The target is ferrous iron transport protein A from Bacillota.

Target sequence: MEQKQSRQRQHGKYSLYTAPDNCRYTVAAVPDVKILNSLGFYPGTVIHKKKRYRLGGPVLVTSATREIALGKDIASAILVEEDTAI

Starting nanobody binder, numbered sequentially along the chain: QVQLVESGGGLVQPGGSLRLSCVASGFDPSTERILMSGWFRQAPGKEREGLSLIMTDGNGVTSYSDSVKGRFTISRDNAKNTVYLQMNSLKPEDTAVYYCVALFLRRGGLYDYWGQGTQVTVSS

All structures and binding outcomes here are computed predictions, with no measurements behind them.

The first mutant carries D112S on the binder, and its predicted binding is far below that of the reference, meaning the best design so far, here the starting nanobody. In the reference, D112 in CDR3 lies against target V33, K34 and I35 and hydrogen bonds to the backbone of K34 and I35. The mutant cannot be placed reliably on the target. A short, neutral serine is probably a poor substitute for a carboxylate facing backbone amides, and D112 stays.

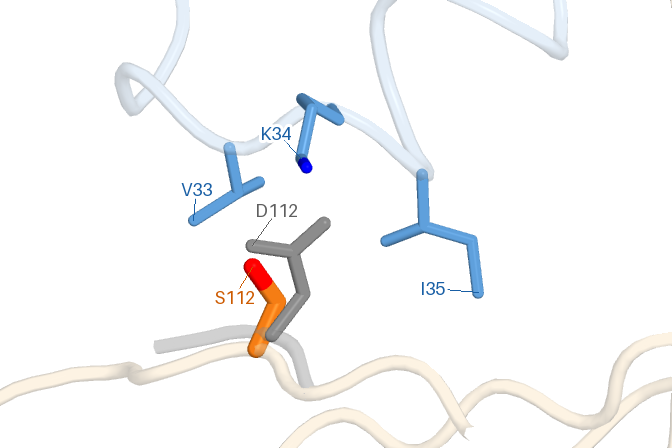
D112S is laid onto the reference pose, with the old side chain in gray, the new one in orange and target V33, K34 and I35 in blue. Dashes in these pictures mark polar contacts in a single prediction; the description keeps to bonds found in a majority of the models.

The R33Y+M55F mutant, modelled with the target, appears to be a weaker binder. R33 in CDR1 forms a salt bridge with target D73, whereas tyrosine finds no lasting partner. In CDR2, M55 touches target L70, and phenylalanine extends this to A69 and I74. The lost charge pair may outweigh the added nonpolar contact, or the ring may fit poorly. Neither mutation is kept.

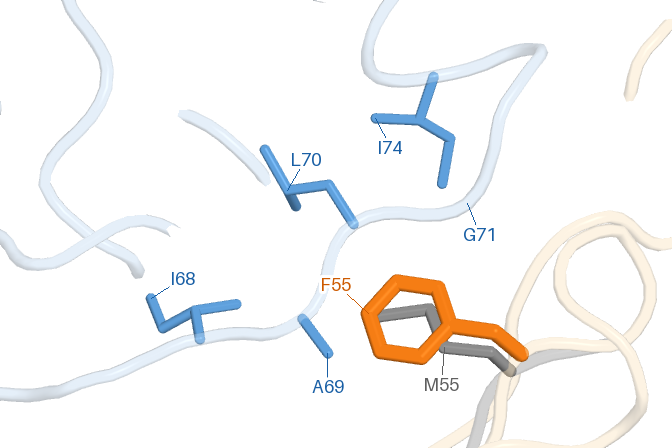
M55F is shown with target I68, A69, L70, G71 and I74.

The computed affinity of D57L+D112Q comes out far behind that of the reference. Binder D57 in CDR2 rests against target G71 and hydrogen bonds to the K72 backbone, although it sits near the like charge of D73. Leucine removes that polar side chain, while glutamine removes the charge facing the backbone of target K34 and I35. No dependable complex emerges, either mutation could be responsible, and both are dropped.

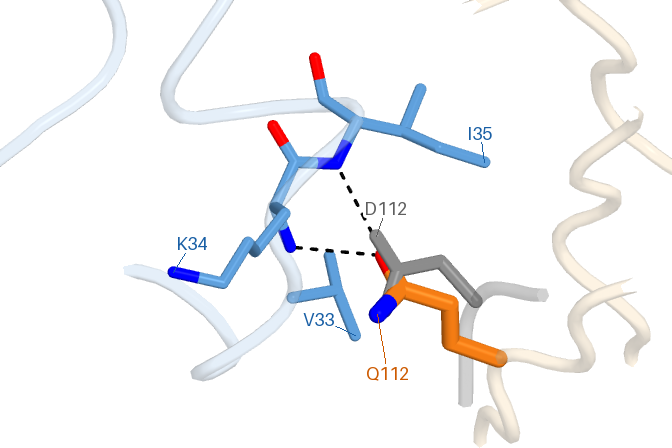
D112Q is shown beside target V33, K34 and I35.

Once G58A+L110D is in the sequence, affinity is expected to be much lower. G58 in CDR2 has no stable contact with the target, and L110 in CDR3 leans on target P31. The mutant has no well-defined binding mode. A charge in place of a nonpolar contact is a plausible cause, but losing a flexible glycine could also strain CDR2. The reference is unchanged.

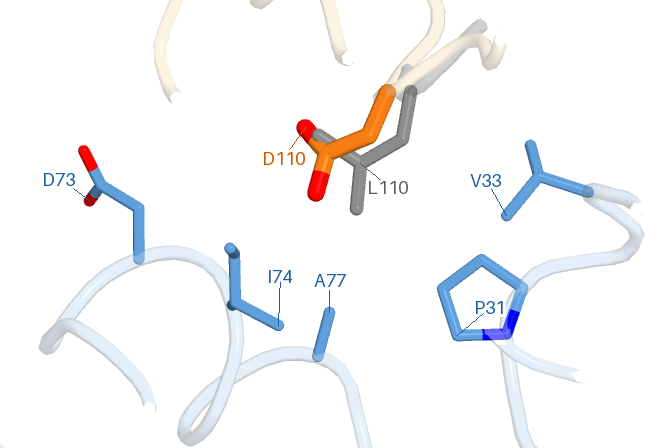
L110D is laid onto the reference pose among target P31, V33, D73, I74 and A77.

With P29S, the binder is predicted to hold the target about as before. Neither proline nor serine at this CDR1 position makes persistent contact with the target, which fits the neutral result. The reference keeps P29.

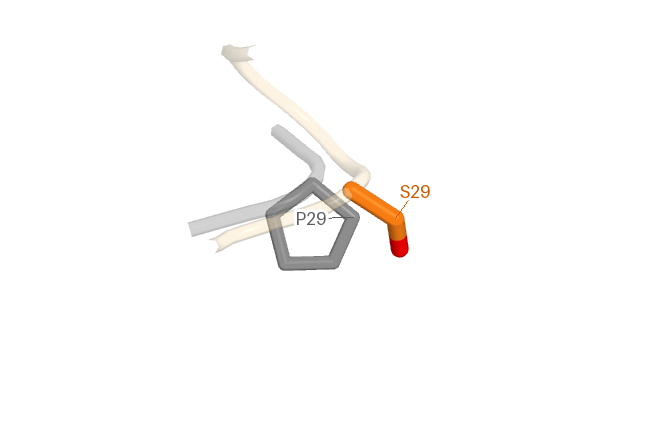
P29S is shown with no target residue near enough to be drawn.

Swapped into the reference, D112E boosts predicted binding. Glutamate keeps the contacts of aspartate with target V33, K34 and I35, including the backbone hydrogen bonds. Elsewhere, binder L53 gains target I35 and binder M55 gains target A69, while binder L103 loses target I35. The extra methylene may let the carboxylate hold its place while the nanobody settles more favorably. This mutant becomes the reference.

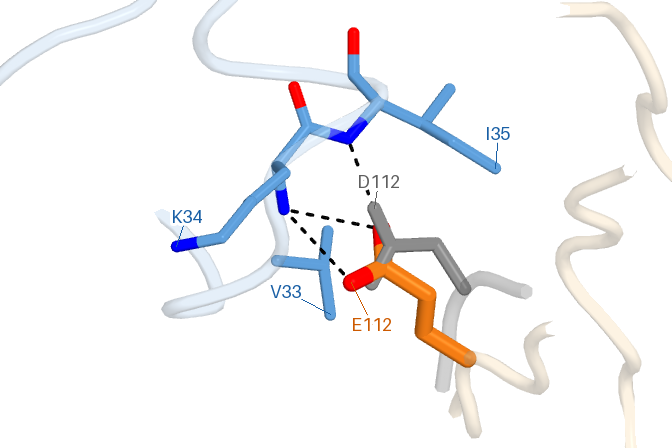
D112E is shown against target V33, K34 and I35.

E32Y+M36L on the binder brings predicted binding down. Both positions lie in CDR1, and position 32 stays clear of the target with either side chain. Binder M36 reaches target I35, L39 and I74, but leucine misses L39. The longer, unbranched methionine may span this hydrophobic patch better, although an indirect effect of E32Y cannot be excluded. The pair is discarded.

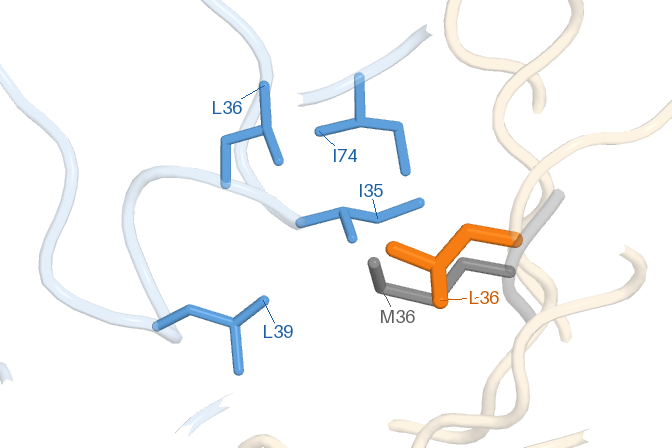
M36L is shown with target I35, L36, L39 and I74.

Modelled in complex with the target, V101L appears to be a far weaker binder. V101 in CDR3 sits against target I35, and with leucine there the nanobody has no reliable placement. Since both side chains are hydrophobic, the likely problem is size or shape, with little spare room beside target I35. V101 is retained.

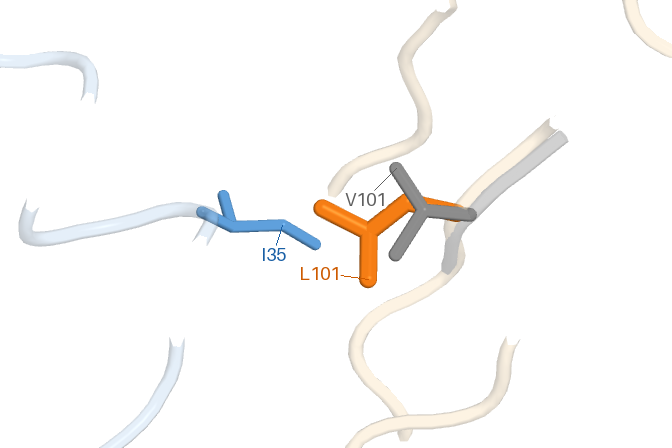
V101L is overlaid on the reference pose next to target I35.

Set against the reference, the predicted affinity of L103G+R106Y falls far behind. In CDR3, L103 covers target V33 and I74, while R106 has no regular partner on the target. The mutant complex is too uncertain for its contacts to be read. Glycine would remove a hydrophobic contact and could loosen the loop, but its effect is not separated from that of R106Y. Neither is carried forward.

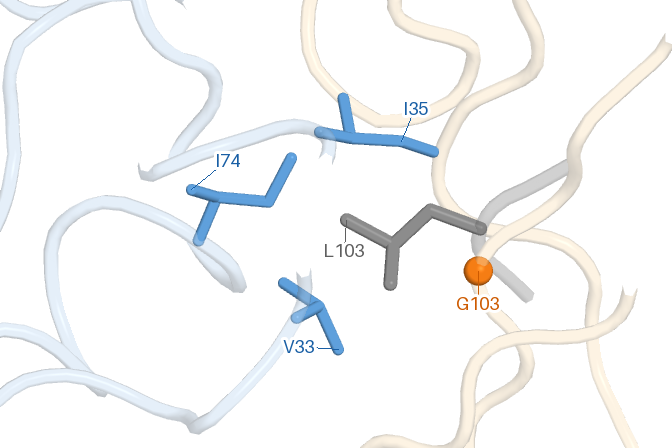
L103G is shown with target V33, I35 and I74.

With M55W in the sequence, computed affinity is much lower. Binder M55 lies along target A69 and L70, and the tryptophan mutant yields no trustworthy pose. Together with the earlier mutant containing M55F, this suggests that bulky rings suit this part of CDR2 poorly. The reference stands.

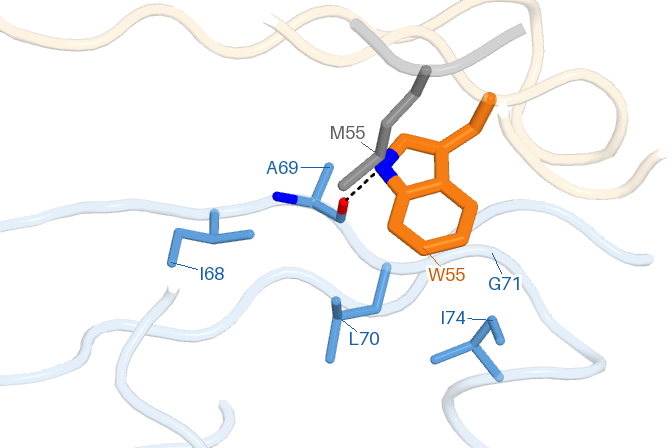
M55W is shown near target I68, A69, L70, G71 and I74.

With V101L+L110F, the nanobody is expected to bind far less avidly. In the reference, binder V101 meets target I35, and binder L110 meets target P31 and A77. The mutant's position on the target is unresolved. V101L alone already produces a large predicted loss, so this result says little about phenylalanine at 110. Both mutations are set aside.

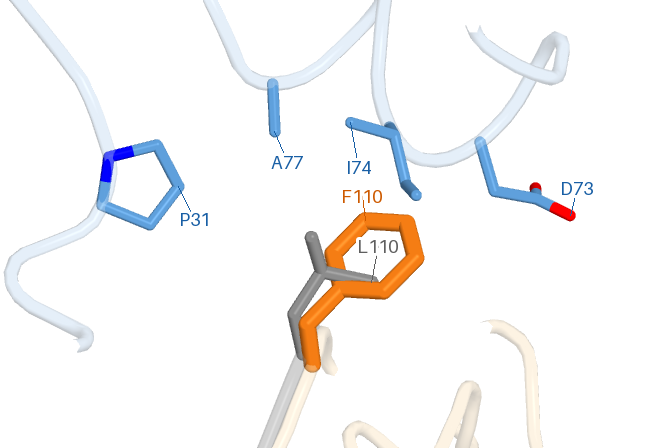
L110F is overlaid on the reference pose with target P31, D73, I74 and A77.

Introduced into the reference, L103Y+L110H severely impairs predicted binding. These CDR3 leucines cover nonpolar target residues, V33 and I74 for L103, and P31 and A77 for L110. No convincing complex is obtained after their replacement. Rigid, more polar rings may match this surface poorly, though the share of each mutation is unknown. Both leucines stay.

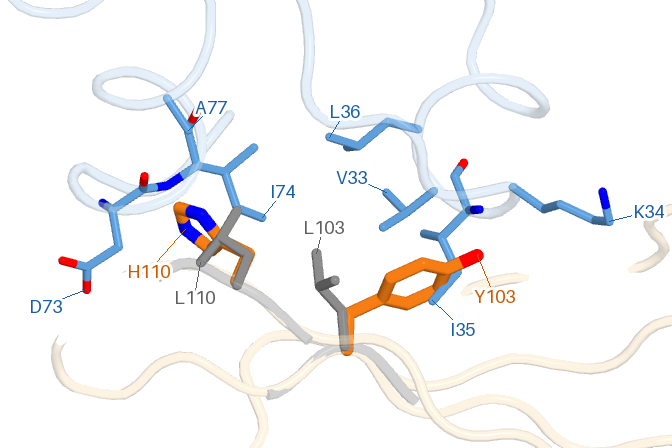
L103Y+L110H is laid onto the reference pose near target V33, I35, L36, D73, I74 and A77.

D57N+E112Y on the binder sends predicted binding sharply down. Binder D57 now only grazes target G71, whereas binder E112 hydrogen bonds to the backbone of target K34 and I35. The mutant gives no credible bound structure. Loss of the carboxylate at 112 is the likelier cause, in line with the serine and glutamine mutants, but D57N is not tested alone. The pair is not adopted.

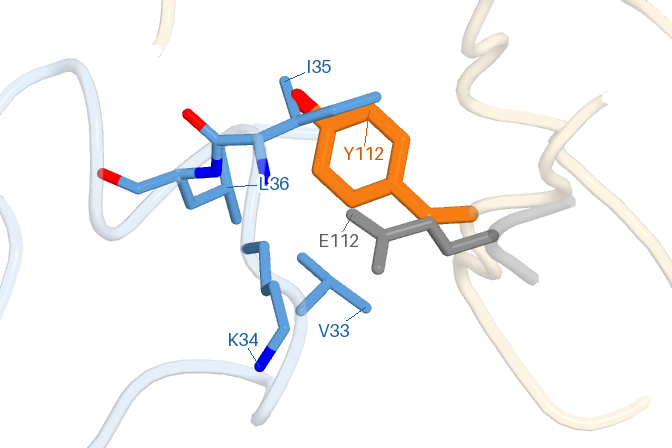
E112Y is shown with target V33, K34, I35 and L36.

The modelled L103M mutant seems to be a weaker binder. Methionine preserves the leucine's contacts with target V33 and I74 and adds L36, while binder M55 loses target A69. This exchange does not clearly explain the decline; the greater flexibility of methionine may carry a cost. L103 remains.

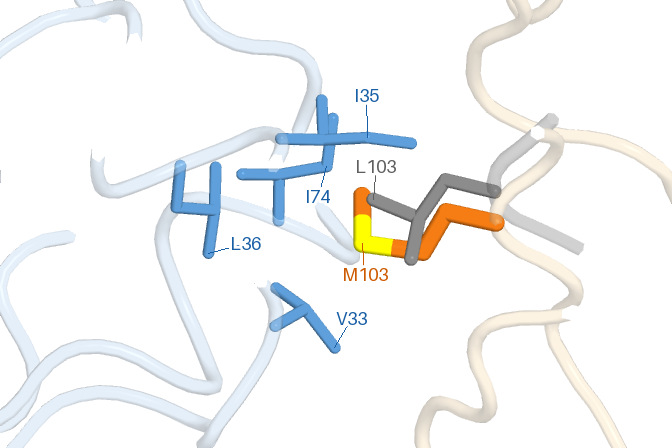
L103M is shown among target V33, I35, L36 and I74.

The predicted affinity of V61L+L105K comes out about even with the reference. Position 61 in CDR2 shifts from target A69 to I68. Position 105 in CDR3 touches target D73 as either leucine or lysine, with no salt bridge appearing. Binder F40 and L103 gain contact with target I35, binder E112 loses its packing there, and binder S63 gains a hydrogen bond to target R66. These rearrangements bring no evident net benefit, and the mutations are not kept.

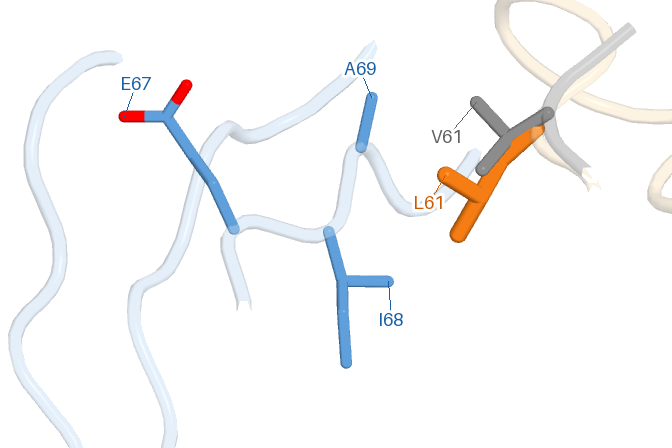
V61L is shown beside target E67, I68 and A69.

Once L53W+L105H is in place, predicted affinity is higher. L53 in CDR2 touches target I35 and L39. Tryptophan keeps both, extends to S38 and R66, and hydrogen bonds to S38. Binder H105 contacts target D73 as leucine does. Elsewhere, binder M36 gains target L36, and binder F40 and L103 gain target I35 as binder E112 loses its packing there. A broad ring with a hydrogen bond donor plausibly suits this partly polar helix face, although the two mutations are not tested separately. Both enter the reference.

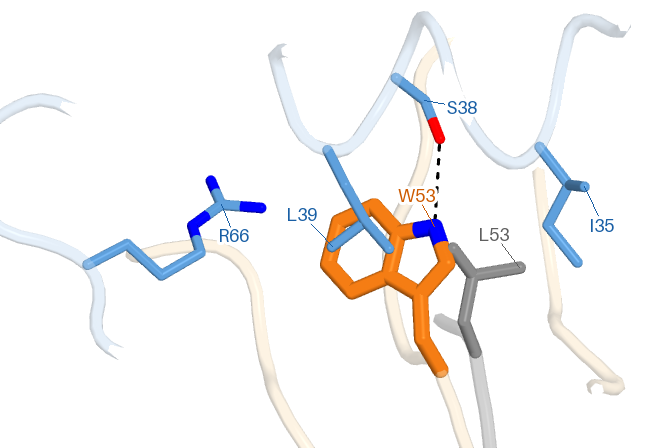
L53W is shown with target I35, S38, L39 and R66.

Added to this reference, M55G+G60I strengthens computed binding. Within CDR2, position 55 gives up its contact with target L70, while position 60, previously unengaged, now rests on target A69 and forms a backbone-to-backbone hydrogen bond with it. Binder N59 gains a hydrogen bond to the target G71 backbone, binder V61 meets target I68, and binder S63 hydrogen bonds to target R66. In exchange, binder L35 loses target D73, and binder M36 loses target L36 and I74. Removing bulk at 55 may let the loop lie along the target strand, but the gain can be assigned only to the pair. Both are kept.

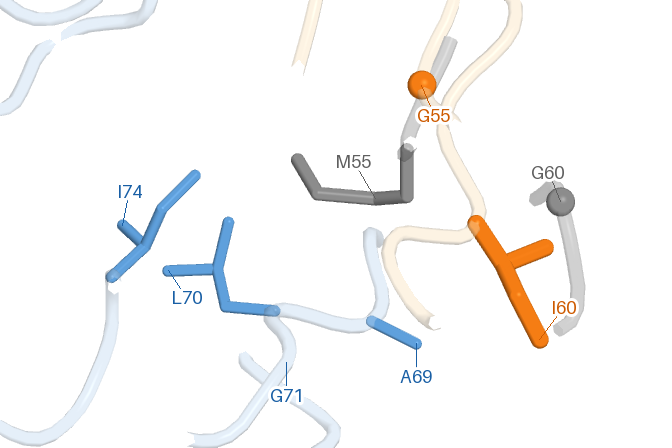
M55G+G60I is shown with target A69, L70, G71 and I74.

The best design overall is L53W+M55G+G60I+L105H+D112E. It is predicted to bind far better than the starting nanobody, and its interface is modelled with confidence.

Final sequence: QVQLVESGGGLVQPGGSLRLSCVASGFDPSTERILMSGWFRQAPGKEREGLSWIGTDGNIVTSYSDSVKGRFTISRDNAKNTVYLQMNSLKPEDTAVYYCVALFHRRGGLYEYWGQGTQVTVSS

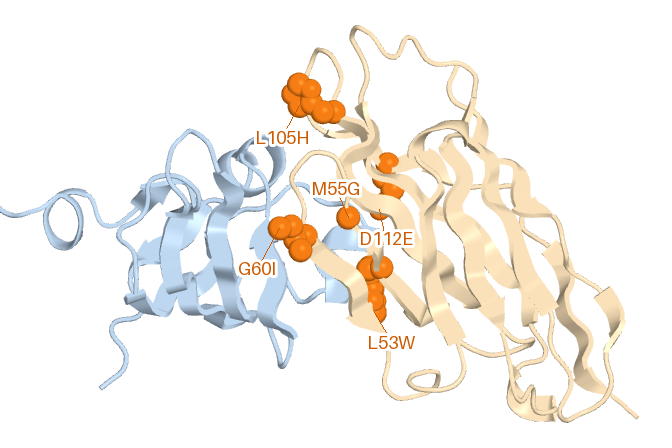
The whole final complex is shown with the target in pale blue, the binder in pale orange and the side chains that differ from the start as orange spheres.

The predictions favor a binder that covers the hydrophobic patch of target V33, I35, L36, L39 and I74 and adds hydrogen bonds around it. Binder position 112 calls for a carboxylate facing the backbone of target K34 and I35, with glutamate preferred to aspartate. On the patch, fit appears to matter more than added bulk: valine is favored at binder 101, leucine at 103 and, on the evidence of paired mutations only, methionine at 36 and leucine at 110. Framework F40 and W114 add contact around target K34.

In CDR2, the models favor tryptophan at 53, reaching target S38 and R66, as introduced together with H105 in CDR3. They also favor glycine at 55 combined with isoleucine at 60, where the loop follows the target from R66 to G71. Binder R33 supplies a positive partner for target D73 and appears worth preserving. The changes to avoid, by these predictions, are a neutral residue at 112, a large ring at 55, a bigger side chain at 101 and methionine at 103, and probably also glycine or tyrosine at 103 and polar or charged residues at 110.